Mutating a minibinder against bacterial inosine-5'-monophosphate dehydrogenase

This site on bacterial inosine-5'-monophosphate dehydrogenase asks a binder to cover greasy helical surface while accommodating the positively charged side chains and exposed backbone around it. All structures and binding effects described here are calculated, and none has been measured.

Target sequence: MKHLDPISHVMTANMKTVQISQKMSEVLRVLAENQIHHVPVVDGQRLTGMISTTDIIRLNITLSNADEWSIEKVMKKNLVTIEINETVRKAAQLLSDGIFHSLPVIDRDRHLVGIITSTDLIRYLAKLC

Starting binder, a 69-residue minibinder: SLPESEPPFDEEEAVRILRALRRSKDKDAVVADIRELLKRKGVSPARTDRVIDRLLEFAEDPEIAGIIS

In silico complex, binder last:
């Protein structure tokens, strides 16, 4: 892929997040109400983790048991991220092995500024047609 | 007819098309199907050629293959 466009042209900047201090039931609500599969976990503006619907299913977390789980214990902490000044090609490289389905986008202060998913990249490719 | 600024495919269509191009033993038949689809969407013949060239390029890009596989 030859594209050098900034990822800011592709990423979802109007994303939903949860604070690490919130209850796990809030995570379930955010995922369901917004019809999204990934939600970043932040402490203020700082990215601390990510929770996916795959994590929810794998751990058998439901509305009835959700608040027995802490966000910190459920979230993935070891994240592959991308800086906002990188290109679409870099994002495609990081997602190309199929292991990760989303990339948190950070700024120079490591604040979360967006998320880029495989769907975002495919939508971008469709626009180039 | 479809305006040049409007994408000819949504995300699901693009994935289906790219998978078909990658997996088919008869890529010419897949290309013919794509031409017919674009015609039904009101895409001009000239734009259809450009779209097909881009789809063929994307289908052979290893980074895109990983995303759609």
């Amino acid at each position: 892929m030859k594209h050098l466009d900034p990822i800011s042209h592709v990423m979802t900047a109007n994303m939903k997040t949860v604070q690490i201090s919130q209850k796990m039931s809030e995570v379930l609500r955010v995922l369901a109400e917004n019809q999204i599969h990934h939600v970043p976990v932040v402490d203020g503006q700082r990215l601390t983790g990510m929770i996916s619907t795959t994590d929810i299913i794998r751990l058998n977390i439901t509305l009835s048991n959700a608040d027995e789980w802490s966000i910190e214990k459920v979230m993935k902490k070891n994240l592959v991220t991308i800086e906002i000044n990188e290109t679409v090609r870099k994002a495609a490289q990081l997602l190309s092995d199929g292991i990760f389905h989303s990339l948190p986008v950070i700024d120079r202060d490591r604040h979360l500024v967006g998320i880029i998913t495989s769907t975002d990249l495919i939508r971008y490719l469709a626009k180039l047609c | 007819s479809l305006p040049e600024s409007e994408p000819p495919f949504d995300e699901e269509e693009a994935v289906r098309i790219l998978r078909a191009l990658r997996r088919s033993k008869d890529k010419d038949a897949v290309v013919a199907d794509i031409r017919e689809l674009l015609k039904r969407k009101g895409v001009s013949p000239a734009r259809t050629d450009r779209v097909i060239d881009r789809l063929l390029e994307f289908a052979e890009d290893p980074e895109i293959a990983g995303i759609i596989s």

The target's hydrophobic patch includes Leu95, Ile122, Leu125 and Leu128, with Arg89, Arg123 and Lys127 nearby and Cys129 ending the chain. Mutations are always in the binder, and each mutant is compared with the baseline, the best design up to that point.

P7T/F9D alters the binder's opening loop, where Pro7 rests on target Lys127 and Phe9 grazes Ala126. The pair is predicted to be very damaging. No reliable pose emerges, perhaps because the loop loses proline's stiffness or gains a charge beside nonpolar surface.

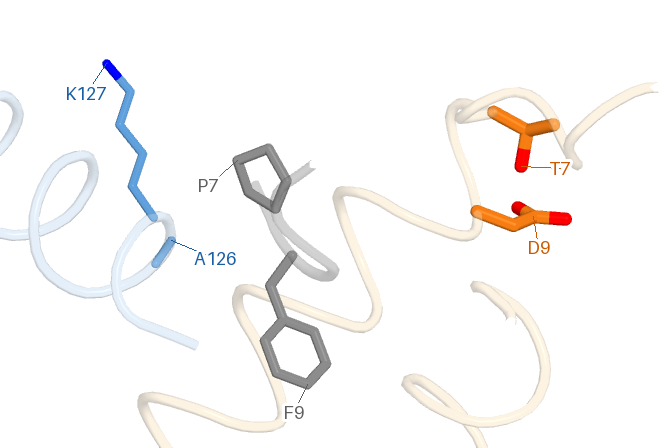
P7T/F9D laid onto the baseline pose near Ala126 and Lys127, with old side chains gray, new ones orange and target residues blue. Here and below, any dashes link polar atoms that lie close in one sampled model; the text follows the consensus of the predictions, so the two can differ.

In V51L/E63A, the original Val51 contacts target Cys129, while Glu63 lies across Ala92, Gln93 and Ser96 and hydrogen bonds to Gln93. This mutant ranks lower. Its placement is uncertain, but alanine would cover less surface and leucine might crowd the target's chain end.

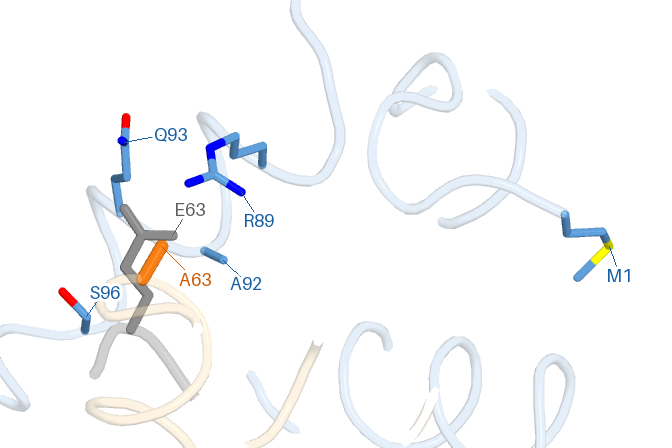
E63A beside target Arg89, Ala92, Gln93 and Ser96.

R54L/S69N replaces Arg54, which hydrogen bonds to the backbone of target Leu128, and Ser69, which has no lasting contact. The combination is predicted to strengthen binding and becomes the baseline. Leu54 only brushes Leu128 and Cys129, and Asn69 stays clear. A nonpolar residue may suit this edge, though the contacts explain little and neither mutation is tested alone.

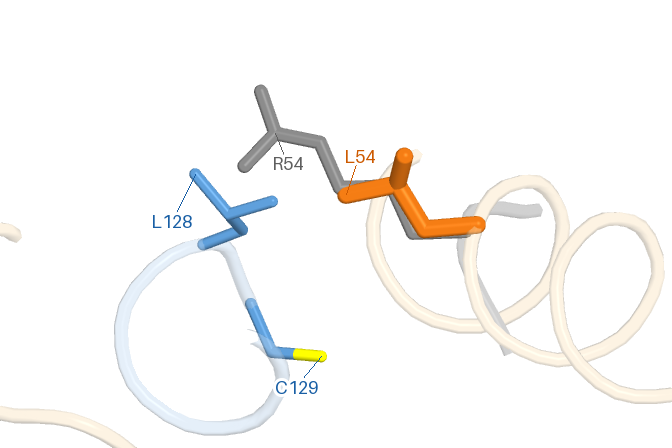
R54L beside target Leu128 and Cys129.

E63K reverses the charge of the glutamate lying against target Ala92, Gln93 and Ser96. The calculation strongly disfavors it. It yields no dependable pose, and repulsion between lysine and the nearby target Arg89 is a plausible cause.

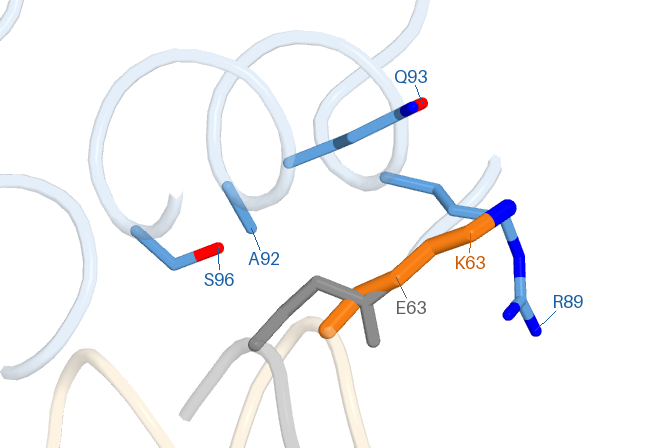
E63K with target Arg89, Ala92, Gln93 and Ser96.

D61L/I64R changes Asp61, which touches target Met1 and hydrogen bonds to its backbone, and Ile64, which sits on Leu125. The predicted effect is severely deleterious, and the binding mode is unresolved. Leucine cannot make a side-chain hydrogen bond, and arginine would bring charge onto the hydrophobic patch, so either could be responsible.

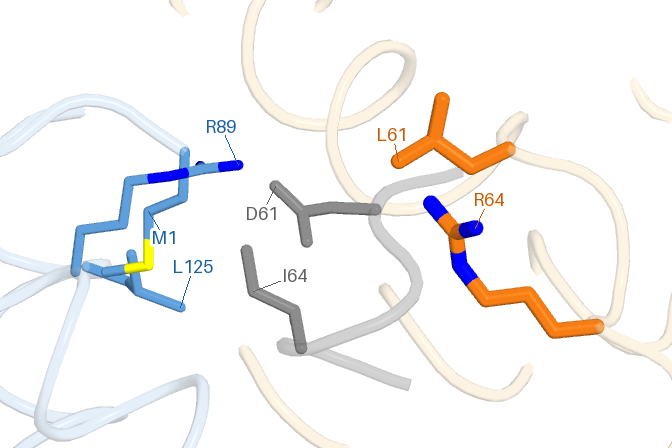
D61L/I64R laid onto the baseline pose near target Met1, Arg89 and Leu125.

V51K/E63V revisits Val51, next to target Cys129, and Glu63, over Ala92, Gln93 and Ser96. Together they are predicted to weaken binding. Lys51 hydrogen bonds to the backbone of Leu128 and Cys129, and Val63 touches Arg89, Ala92 and Gln93 but misses Ser96. Although the binder's Ala14 and Phe58 gain contacts, its Arg47 loses a hydrogen bond to Cys129, and Glu11 and Val15 lose packing on Arg123 and Ile122. The new bonds seem not to repay those losses.

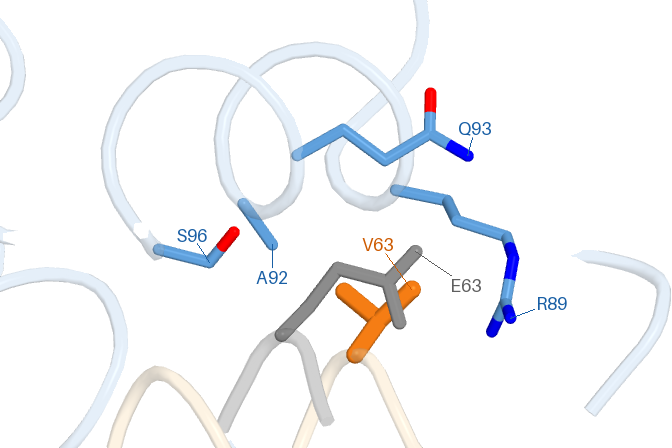
E63V near target Arg89, Ala92, Gln93 and Ser96.

I67V/I68F acts on the binder's last helix, where Ile67 nestles among target Ala92, Leu95, Ser118 and Ile122, and Ile68 also meets Ile122. The mutant ranks below the baseline. Phe68 keeps that contact, while Val67 gives up Ile122 and picks up Ser96 and Leu121. The binder's Leu18 and Leu54 gain packing, but Phe58 leaves Leu128 and Glu63 leaves Gln93 and Ser96, suggesting a shift to a poorer fit.

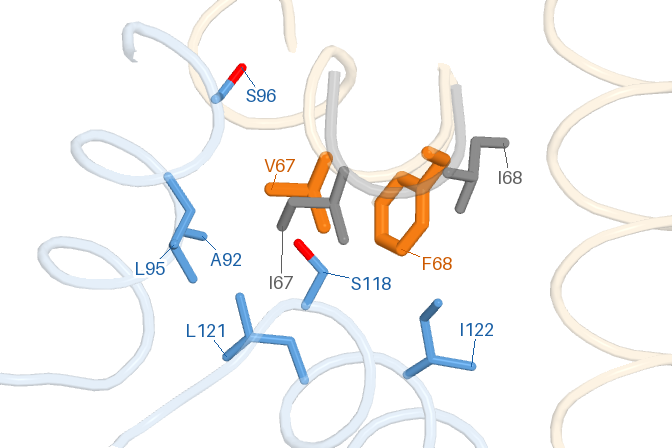
I67V/I68F among target Ala92, Leu95, Ser96, Ser118, Leu121 and Ile122.

P8M/D61E swaps Pro8, which leans on target Cys129, and lengthens Asp61, the partner of Met1's backbone. Predicted binding weakens sharply, with no trustworthy pose. Since glutamate keeps the charge, the cost may lie in its extra reach or in a looser loop without proline.

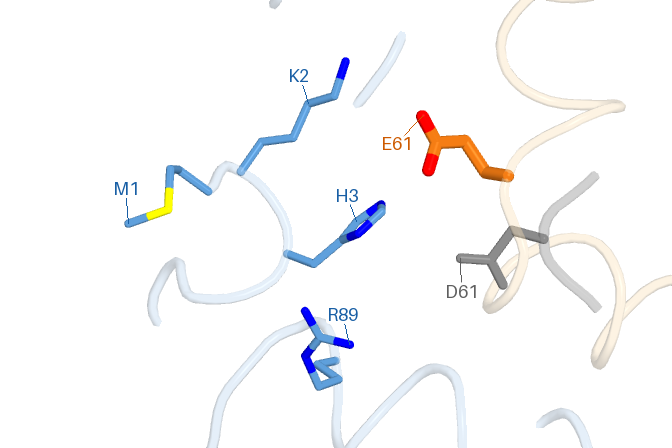
D61E near target Met1, Lys2, His3 and Arg89.

L54M puts a more flexible side chain where leucine skims target Leu128 and Cys129. It is predicted to be neutral, so Leu54 stays. Methionine packs more fully on both residues, which suggests that extra contact at this edge is worth little.

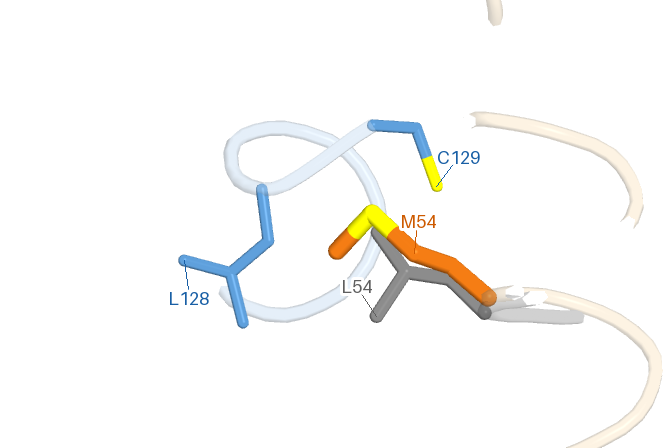
L54M against target Leu128 and Cys129.

E11W/E63S removes a pair of acids. Glu11 lies on target Thr119, Ile122 and Arg123, forming a salt bridge with the last, and Glu63 covers Ala92, Gln93 and Ser96. The mutant ranks far lower and cannot be placed with confidence. Tryptophan may be too bulky for its site, or serine too small for its own.

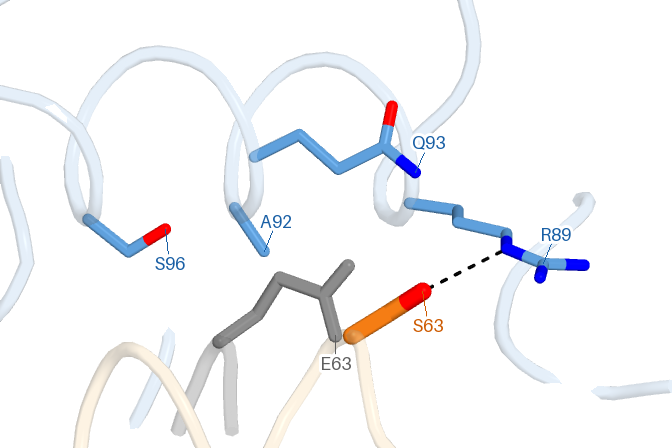
E63S beside target Arg89, Ala92, Gln93 and Ser96.

E63F sets an aromatic ring where glutamate meets target Ala92, Gln93 and Ser96. The change is predicted to be advantageous and is carried forward. Phe63 keeps those contacts and adds Arg89. A broad ring can probably cover this surface and lie against arginine without the repulsion lysine would face, while the alanine, serine and valine tried earlier offer less area.

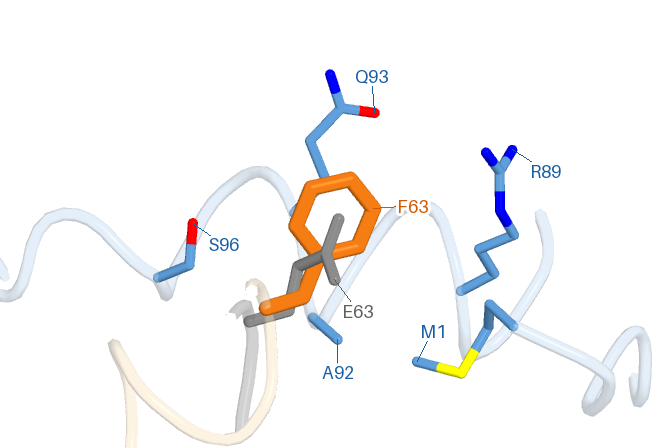
E63F with target Arg89, Ala92, Gln93 and Ser96.

E11P/V15T replaces Glu11, with its salt bridge to target Arg123 and packing on Thr119 and Ile122, along with Val15, which also rests on Ile122. The calculation favors the pair, making it the new baseline. Pro11 packs on the same target residues without the salt bridge, Thr15 barely reaches Ile122, and the binder's Leu55 loses Cys129. The contacts do not explain the gain, though proline may steady the start of the first helix.

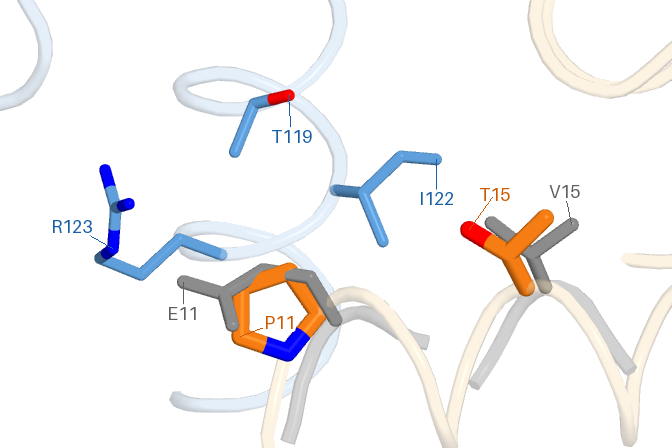
E11P/V15T facing target Thr119, Ile122 and Arg123.

R47L takes away the arginine that hydrogen bonds to the backbone of target Cys129. This single change is predicted to be highly damaging. No convincing pose remains, consistent with that bond anchoring the target's chain end, a job leucine cannot do.

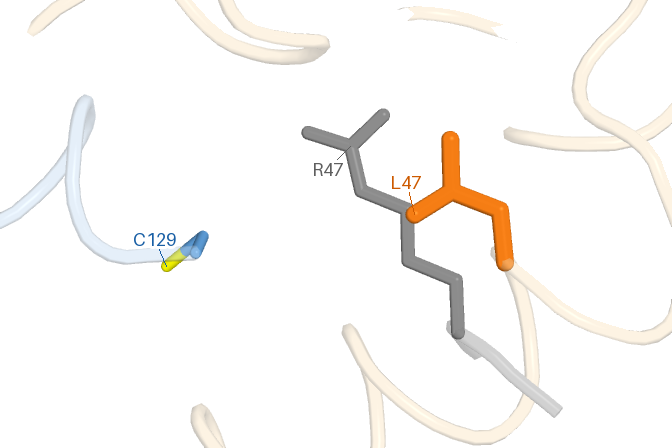
R47L near target Cys129.

V51R/E57A changes Val51, which abuts target Cys129, and Glu57, which has no persistent contact. It ranks much lower, and its pose is unreliable. Arginine may crowd the binder's Arg47, and every mutant with a longer side chain at position 51 has fallen behind, although each carries a second mutation.

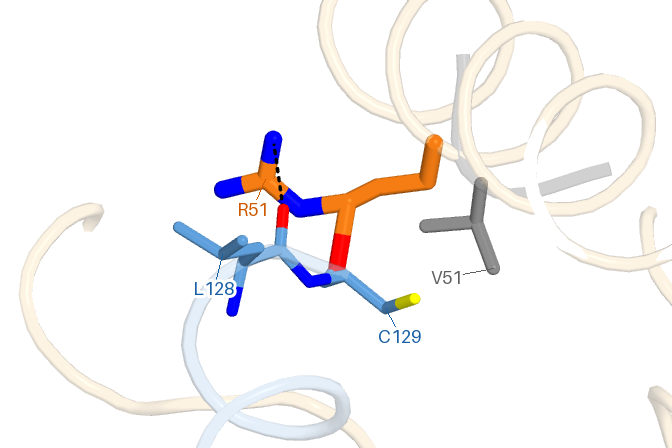
V51R near target Leu128 and Cys129.

D61V/I67L replaces Asp61, which now touches target Met1 and forms a salt bridge with Arg89, and Ile67, seated among Ala92, Leu95, Ser118 and Ile122. Binding is predicted to weaken greatly. Without a credible pose the cause is open, but valine forfeits the charge pair and leucine's different branching may fit the pocket poorly.

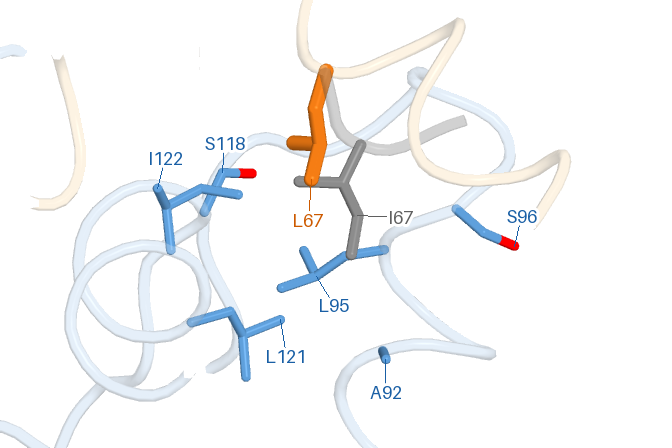
I67L laid onto the baseline pose among target Ala92, Leu95, Ser96, Ser118, Leu121 and Ile122.

P11V/G66Y exchanges Pro11, lying on target Thr119, Ile122 and Arg123, and Gly66, which just reaches Ser96. The calculation disfavors this mutant. Val11 retains proline's contacts, Tyr66 packs on Ser96, and the binder's Leu54 and Leu55 gain packing on Leu128 and Cys129. The loss is not evident from these contacts and may reflect the backbone preferences of proline or glycine.

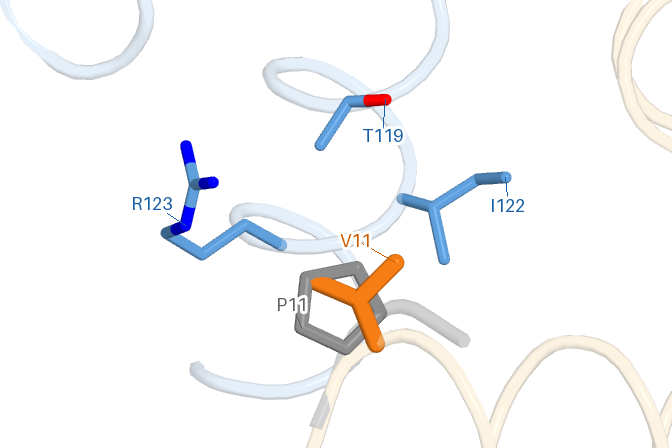
P11V against target Thr119, Ile122 and Arg123.

A14L/D53P changes Ala14, in faint contact with target Ile122 and Ala126, and Asp53, which has no stable partner on the target. The result is predicted to be beneficial, and both mutations are kept. Leu14 packs on Ile122, Leu125 and Ala126, while the binder's Pro7 gains Ala126 and Phe9 gains Cys129. Leucine probably fills space over the hydrophobic patch, though Pro53, still off the interface, could contribute by reshaping its helix.

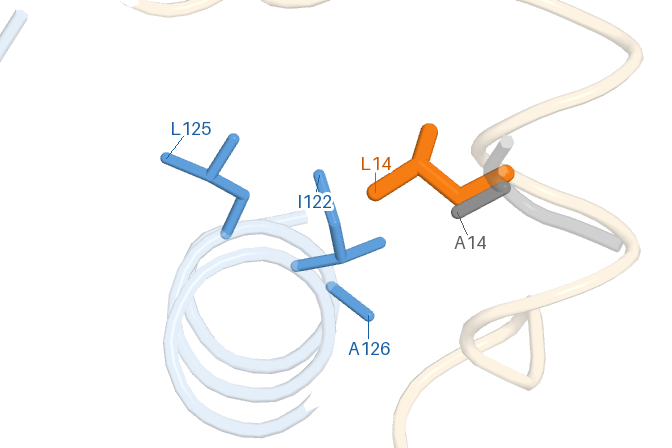
A14L against target Ile122, Leu125 and Ala126.

The best design overall carries E11P/A14L/V15T/D53P/R54L/E63F/S69N. It ranks far above the starting binder, and its interface is predicted with confidence.

Final sequence: SLPESEPPFDPEELTRILRALRRSKDKDAVVADIRELLKRKGVSPARTDRVIPLLLEFAEDPFIAGIIN

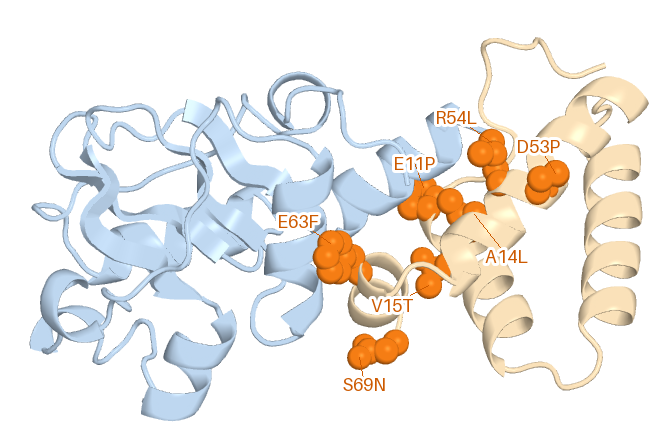
The final complex, with the target pale blue, the binder pale orange and side chains that differ from the start as orange spheres.

The predictions favor a binder that covers this target's helical surface with well-fitted nonpolar side chains. Leu14, Phe58, Ile64 and Ile67 share the patch around target Leu95, Ile122, Leu125 and Leu128, and an aromatic ring at position 63 spans Arg89, Ala92, Gln93 and Ser96. Compact Pro11 suits the surface by Arg123, where a salt bridge appears dispensable, while Pro7, Pro8, Phe9 and Val51 enclose the target's chain end. Position 54 accepts leucine or methionine.

At the rim, the calculations favor keeping Arg47 for the backbone of target Cys129 and Asp61 for Met1 and Arg89. The clearest changes to avoid are leucine at position 47 and lysine at 63. Paired mutations also argue, less directly, against longer residues at 51, charge at 9 or 64, tryptophan at 11, and replacing Asp61, Ile67 or the loop prolines.